# Minibinder mutations against a putative pre-16S rRNA nuclease

The target is a putative pre-16S rRNA nuclease from a Xanthomonadales bacterium.

Target sequence: MLNLTFIGIDFGLANTGVAVGQTITSTASALKTIHNQGKFNWEELDKIIQQWQPNAIVIGNPLTESGEEQETTRQVANFAKKVTSRYQLPVHLVDERFSSMLAQKEFAEARKSGNAKRKHAENLDSHAAKIILQRWLDSL

Starting binder: SREVERMKKLLEEIVDSDSSPEERSRKLEEQVPAVKRMSRAEREAVIEAVAKLIKSKPGLSPDRQQALDKFLQAIQ

The predicted pose of the binder on its target:
């Protein structure tokens, strides 16, 4: 019984969402949002990687609906190279075309049911990371 | 086994408590040595029970899910 741990990332220049998941549960959970102040906050990601010691990192790849590359796609590709170099872990890019919309929908549904009393900005990016990671876990 | 059933009940009680997130996490961490001292078969049964708890309770708060995920990782 081999359990693998993964960190999911919804990269953004201002805010980066992070999630964690394990193969034994096939379930992703929102972890936190990293708030960048002019540059990516590597110290915060270092702490997360040290705490969870994942087997690989999953990063959302923002393609257009047609699958064409965009400027944000190149930014994510550059980020992924830095992550690979920094942690020496496998990095998987996963299609995130609809993850942000799903995150907003799920967050809105939670508020309607009375489960969500928390500020949506604190949870939205990490929830998007959860959706990205969950989709990837489901594909395994 | 009786020890596995006692652990499952204790883990559910910790997760269901109204304690602070920090207290729940600490109580779970306190159980790690006991699980690690179990036989392989008993430890695997606890691991399966924790995984089932995470998957079967969609209403778990994020802090409870994180604490269980961390516990699950630690007992392997």
């Amino acid at each position: 019984m081999l359990n693998l741990t993964f960190i999911g990332i919804d990269f953004g220049l201002a805010n980066t969402g992070v999630a964690v998941g394990q193969t034994i549960t096939s379930t992703a959970s929102a972890l936190k949002t990293i708030h960048n102040q002019g540059k990516f906050n590597w110290e915060e990601l270092d702490k997360i990687i040290q705490q969870w010691q994942p087997n690989a990192i999953v990063i959302g790849n923002p393609l257009t609906e047609s699958g064409e590359e965009q400027e944000t796609t190149r930014q994510v590709a550059n980020f992924a190279k830095k992550v690979t170099s920094r942690y020496q872990l496998p990095v998987h890019l996963v299609d995130e075309r609809f993850s942000s919309m799903l995150a907003q929908k799920e967050f809105a549904e939670a508020r309607k049911s009375g489960n969500a009393k928390r500020k949506h900005a604190e949870n939205l990016d990490s929830h998007a990371a959860k959706i990205i990671l969950q989709r990837w876990l489901d594909s395994l | 086994s009786r020890e596995v059933e006692r652990m499952k009940k204790l883990l559910e009680e910790i997760v269901d408590s109204d304690s602070s997130p920090e207290e729940r996490s600490r109580k779970l961490e306190e159980q790690v040595p006991a699980v690690k001292r179990m036989s392989r078969a008993e430890r695997e049964a606890v691991i399966e029970a924790v995984a089932k708890l995470i998957k079967s309770k969609p209403g778990l708060s994020p802090d409870r899910q994180q604490a269980l995920d961390k516990f699950l990782q630690a007992i392997q």

Every structure and binding effect described here was computed, not measured.

## 1. A49I/Q73K

The A49I/Q73K mutant ranked lower than the starting binder. It enlarged a nonpolar side chain in binder helix 3 and added a positive charge in helix 4. Neither design could be placed reliably on the target, so contacts offered no explanation.

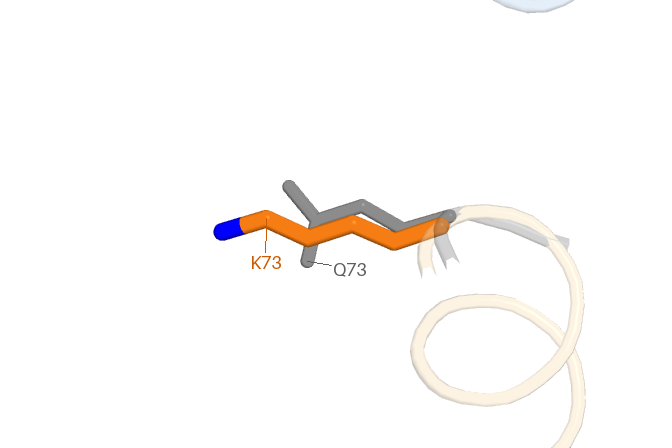
Q73K, with the old binder overlaid on the new pose and the old side chain gray, the new one orange and no target residue (blue in close-ups) near enough to draw. In every panel, a dashed line is a polar contact in that particular model; some don't hold up in repeat predictions, and the text doesn't count them.

## 2. V15F/P21A

V15F/P21A also underperformed the start in silico. An aromatic ring in helix 1 and the removal of a helix 2 proline left the docking uncertain, with no contacts to interpret.

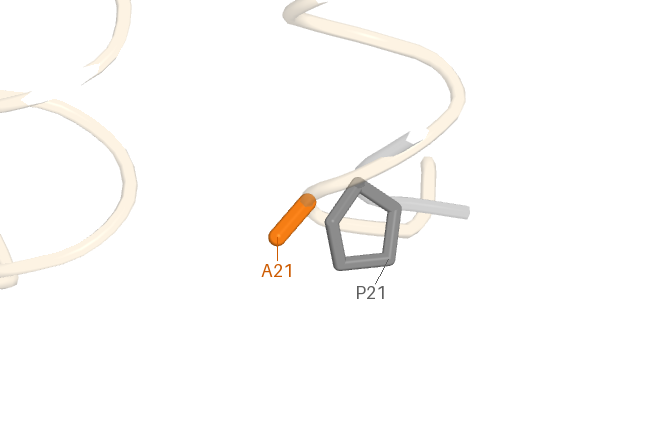
P21A, with no target residue close enough to show.

## 3. D69N/K70R

D69N/K70R was predicted to be harmful. These conservative helix 4 mutations kept both positions polar, and the binder still lacked a dependable placement. The starting sequence remained the current lead.

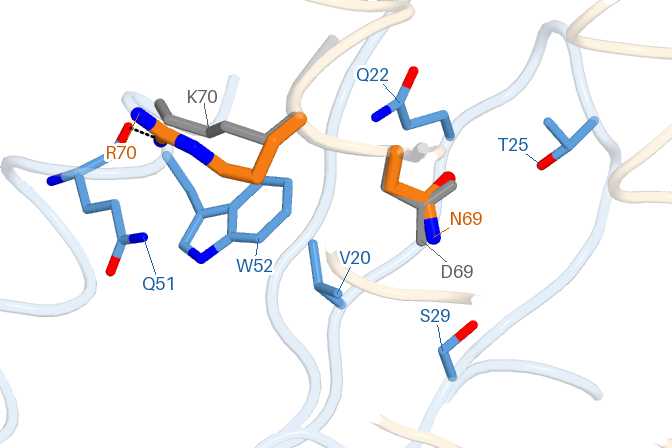
D69N/K70R with target V20, Q22, T25, S29, Q51 and W52.

## 4. D69M/Q73A

D69M/Q73A was far more likely to bind, by the model, and became the current lead. A well-defined complex emerged, with binder M69 against target Q22, T27, S29 and W52 and a backbone hydrogen bond to Q22. A73 only grazed Q22.

Flexible, nonpolar methionine plausibly suited this strand surface and the neighboring tryptophan better than aspartate, which is costly to bury. Shortening residue 73 may also have helped, and the two effects were not separated.

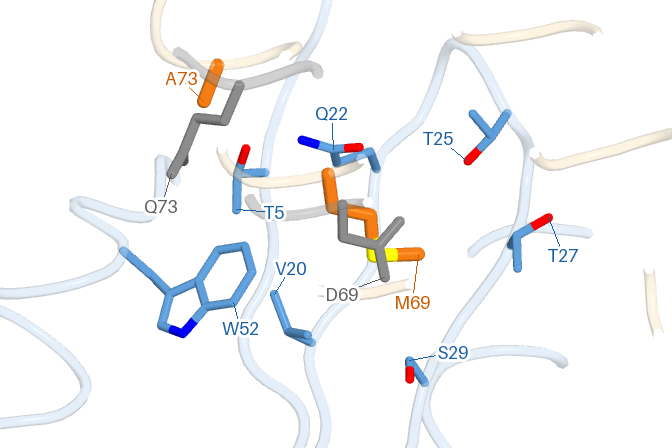
D69M/Q73A with target T5, V20, Q22, T25, T27, S29 and W52.

## 5. E48Q/L72G

E48Q/L72G ranked below the current lead. Binder residue 48, in helix 3, had no consistent target contact in either form. In helix 4, L72 had lightly touched target N3, Q22, I24 and T25, whereas glycine only brushed I24. Binder Q76 moved against N3, but losing the leucine, and some helix stability with it, may have mattered more.

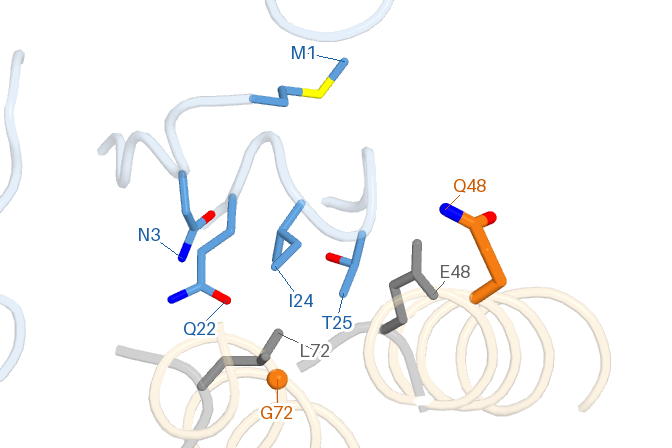
E48Q/L72G with target M1, N3, Q22, I24 and T25.

## 6. I47D/Q76Y

I47D/Q76Y was predicted to be very harmful. Binder I47 in helix 3 had skimmed target I24, and the terminal Q76 had skimmed N3; the mutant had no reliable placement. A charge near nonpolar I24, disruption of the binder's own packing or the bulky tyrosine could each have contributed.

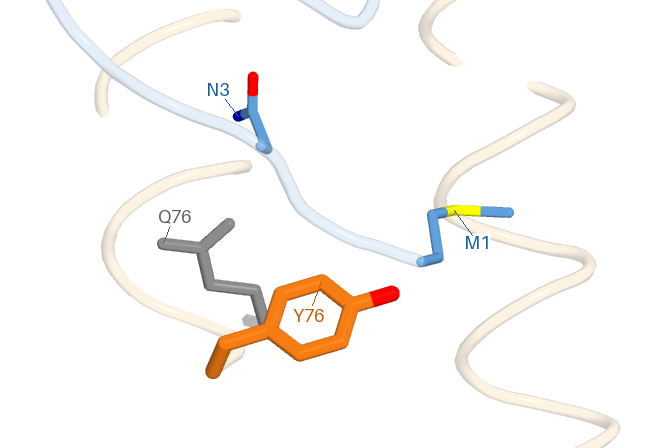
Q76Y overlaid on the earlier design's pose, with target M1 and N3.

## 7. E48Y

On its own, E48Y underperformed the current lead in silico. Tyrosine, like glutamate, found no lasting target partner. Binder L72 and Q76 actually settled more closely against target I24 and N3, respectively, so the contacts did not explain the decline.

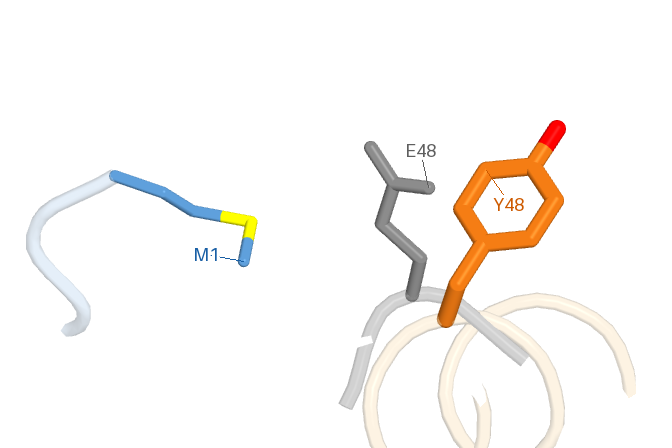
E48Y with target M1.

## 8. I54K

I54K made the binder much less likely to bind, by the model. Binder I54 in helix 3 had rested against target T25 and T27, and with lysine the docking became uncertain. The branched hydrocarbon probably fitted the threonine methyl groups in a way that a long, charged side chain could not.

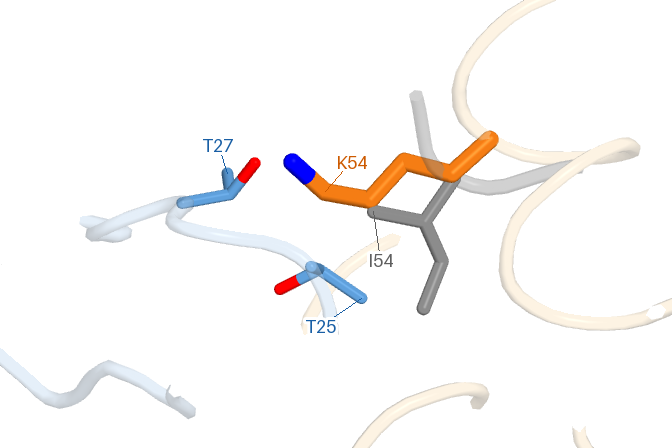
I54K overlaid on the earlier design's pose, with target T25 and T27.

## 9. Q66H/Q76R

Q66H/Q76R outperformed the current lead in silico and replaced it. In binder helix 4, H66 preserved the glutamine's hydrogen bonds to target S29 and the A30 backbone, along with its packing against L31 and W52.

The larger contact change came at the binder's end. Where Q76 had only brushed target N3, R76 lay against it and hydrogen-bonded to T5, N55 and the Q53 backbone. Binder L72 also gained a backbone hydrogen bond to N3 and closer contact with Q22 and I24, while I54 lost T27. Arginine's reach and hydrogen-bond donors may explain the gain, though neither mutation was tested alone.

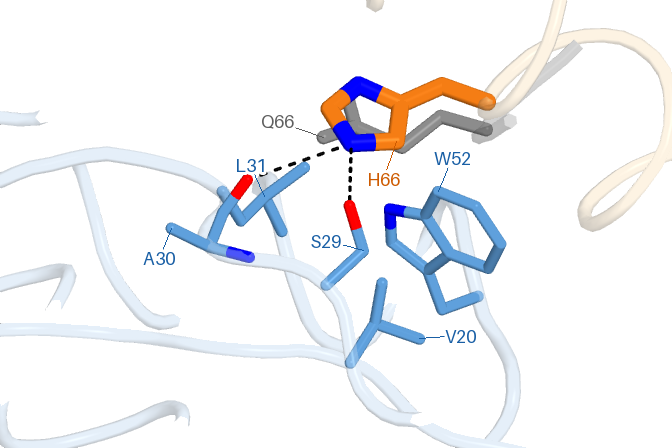
Q66H with target V20, S29, A30, L31 and W52.

## 10. I54L/K55M

I54L/K55M ranked far lower than the current lead. Both original helix 3 residues had leaned on target T25, and the mutant could not be docked with confidence. Leucine kept the nonpolar character but changed the branching, while methionine kept much of lysine's length but removed its charge. Either could have upset the fit.

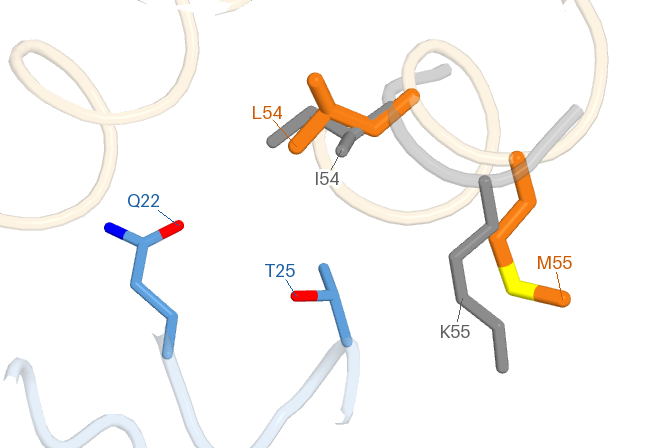
I54L/K55M overlaid on the earlier design's pose, with target Q22 and T25.

## 11. M69L/R76Q

The model rated M69L/R76Q much less likely to bind. Binder M69 had contacted target V20, G21, Q22, S29 and W52, and R76 had supplied the terminal hydrogen bonds; no dependable complex remained. Because an earlier lead had docked with Q76, suspicion fell on leucine, whose branch may fit poorly where methionine can bend. The paired mutations left this unproven.

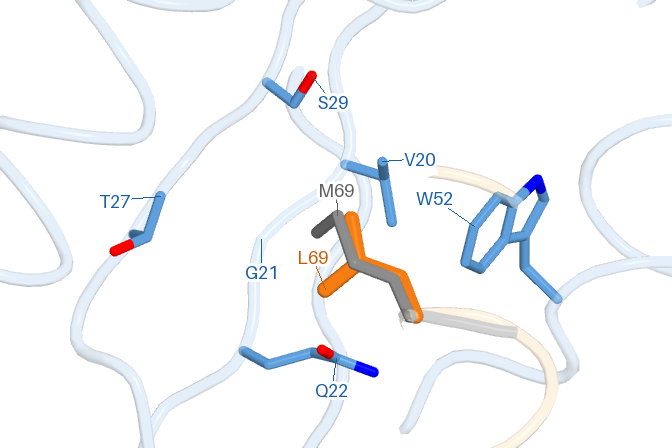
M69L overlaid on the earlier design's pose, with target V20, G21, Q22, T27, S29 and W52.

## 12. L72T

L72T was predicted to be strongly harmful. Binder T72 retained the backbone hydrogen bond to target N3 and added a hydrogen bond to Q22, but gave up leucine's packing against N3, Q22 and I24.

Other contacts shifted too: binder I47 gained I24, A51 moved from I24 to T25, M69 traded V20 for T27, and R76 lost its bond to the Q53 backbone. A new polar contact apparently could not replace the nonpolar bulk that seated helix 4.

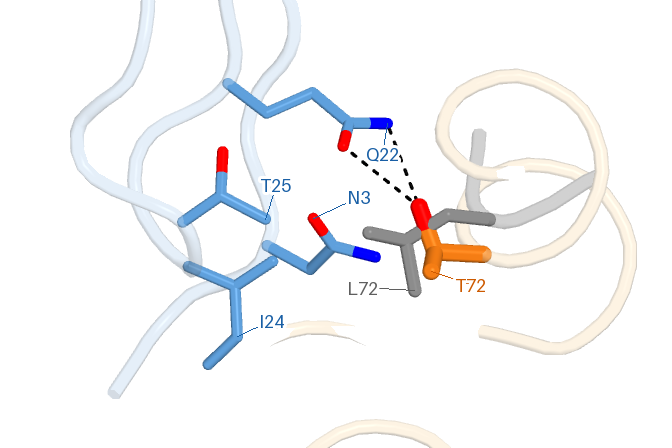
L72T with target N3, Q22, I24 and T25.

## 13. E48G/K70F

E48G/K70F ranked lower than the current lead. In binder helix 4, K70 had lain against target W52, and phenylalanine reached Q51 as well. However, glycine lost E48's faint contacts with target M1 and I24, binder A51 lost I24, and R76 lost its packing against N3. Glycine may have loosened helix 3, so the ring's own effect remained unclear.

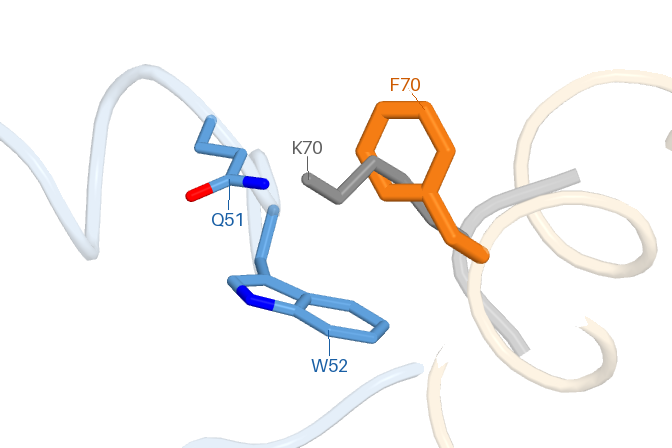
K70F with target Q51 and W52.

## 14. K55Y

With K55Y, the binder was far less likely to bind, by the model. Binder K55 had rested on target T25, whereas the tyrosine mutant had no trustworthy placement. This single mutation suggested that the site needed lysine's slender shape, its charge or both.

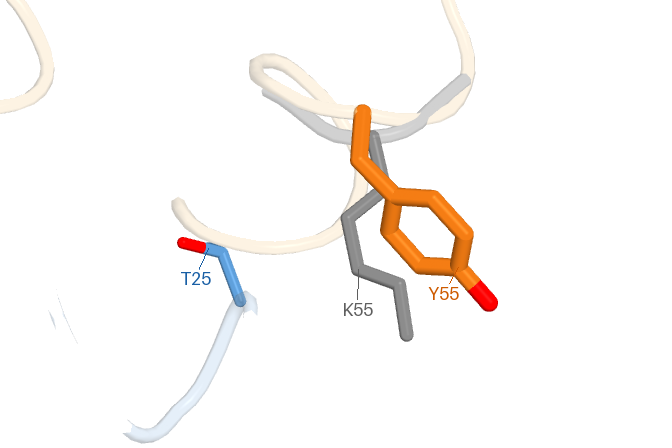
K55Y overlaid on the earlier design's pose, with target T25.

## 15. K55S/L72Q

K55S/L72Q heavily underperformed in silico. It shortened the binder side chain lying on target T25 and put a polar amide where leucine had met N3, Q22 and I24. The docking became uncertain. Both positions had already proved sensitive to single mutations, so either could have been responsible.

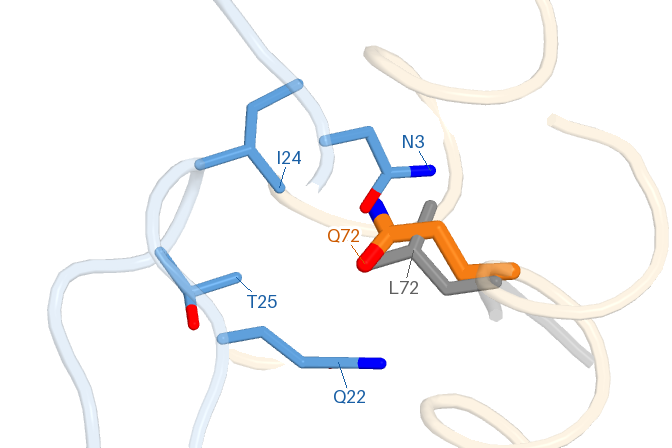
L72Q overlaid on the earlier design's pose, with target N3, Q22, I24 and T25.

## 16. K70W

K70W was predicted to be very helpful and became the current lead. Binder K70 had contacted only target W52. Tryptophan lay against both Q51 and W52 and hydrogen-bonded to the Q51 backbone.

The indole probably suited this target helix by combining a broad aromatic face with an NH donor. Phenylalanine had reached the same residues without that donor, although its pairing with E48G prevented a clean comparison.

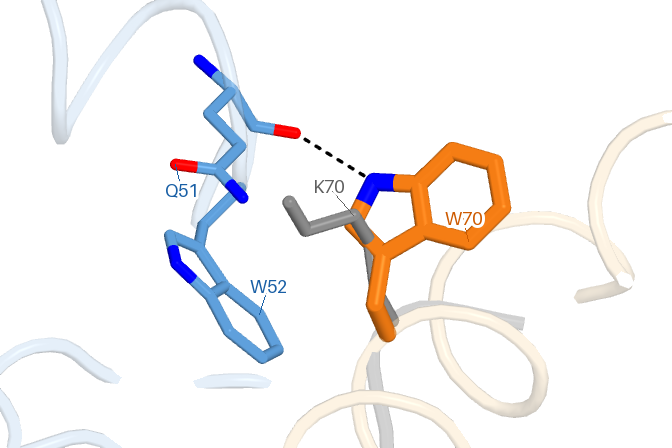
K70W with target Q51 and W52.

## What the target wants from a binder

The best design carried Q66H/D69M/K70W/Q73A/Q76R and ranked far higher than the start, with a confidently predicted interface.

Final binder: SREVERMKKLLEEIVDSDSSPEERSRKLEEQVPAVKRMSRAEREAVIEAVAKLIKSKPGLSPDRQHALMWFLAAIR

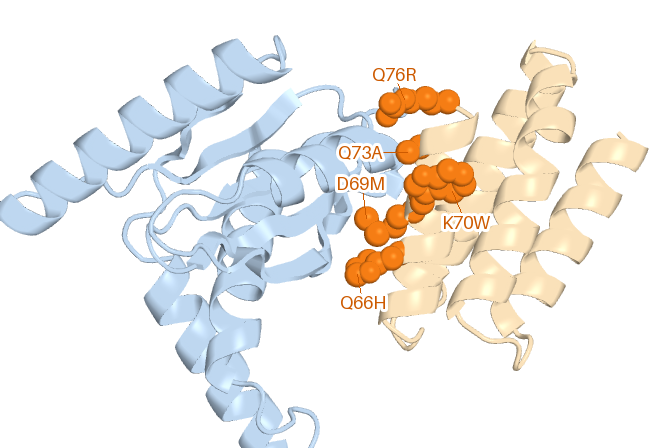
The final complex, with the target pale blue, the binder pale orange and side chains that differ from the start as orange spheres.

The predictions favored an interface carried mainly by binder helix 4. At its center were flexible, nonpolar M69 against target V20, Q22, S29 and W52; aromatic, hydrogen-bonding W70 against Q51 and W52; and nonpolar L72 against N3, Q22 and I24. Polar side chains flanked them: Q65 and H66 bonded to target S29, H66 also bonded to the A30 backbone, and the long R76 reached N55 and the Q53 backbone. Binder helix 3 added nonpolar I47 at target N3, small A51 at I24, and branched I54 and slender K55 at T25.

The predictions argued against small or polar replacements for binder L72, lysine at 54 and tyrosine at 48 or 55. Evidence from paired mutations also urged caution with leucine at 54 or 69, aspartate at 47, and other replacements for E48 or K55. Extra hydrogen bonds were favored where packing was retained or extended, as with W70, but not where it was sacrificed, as with T72.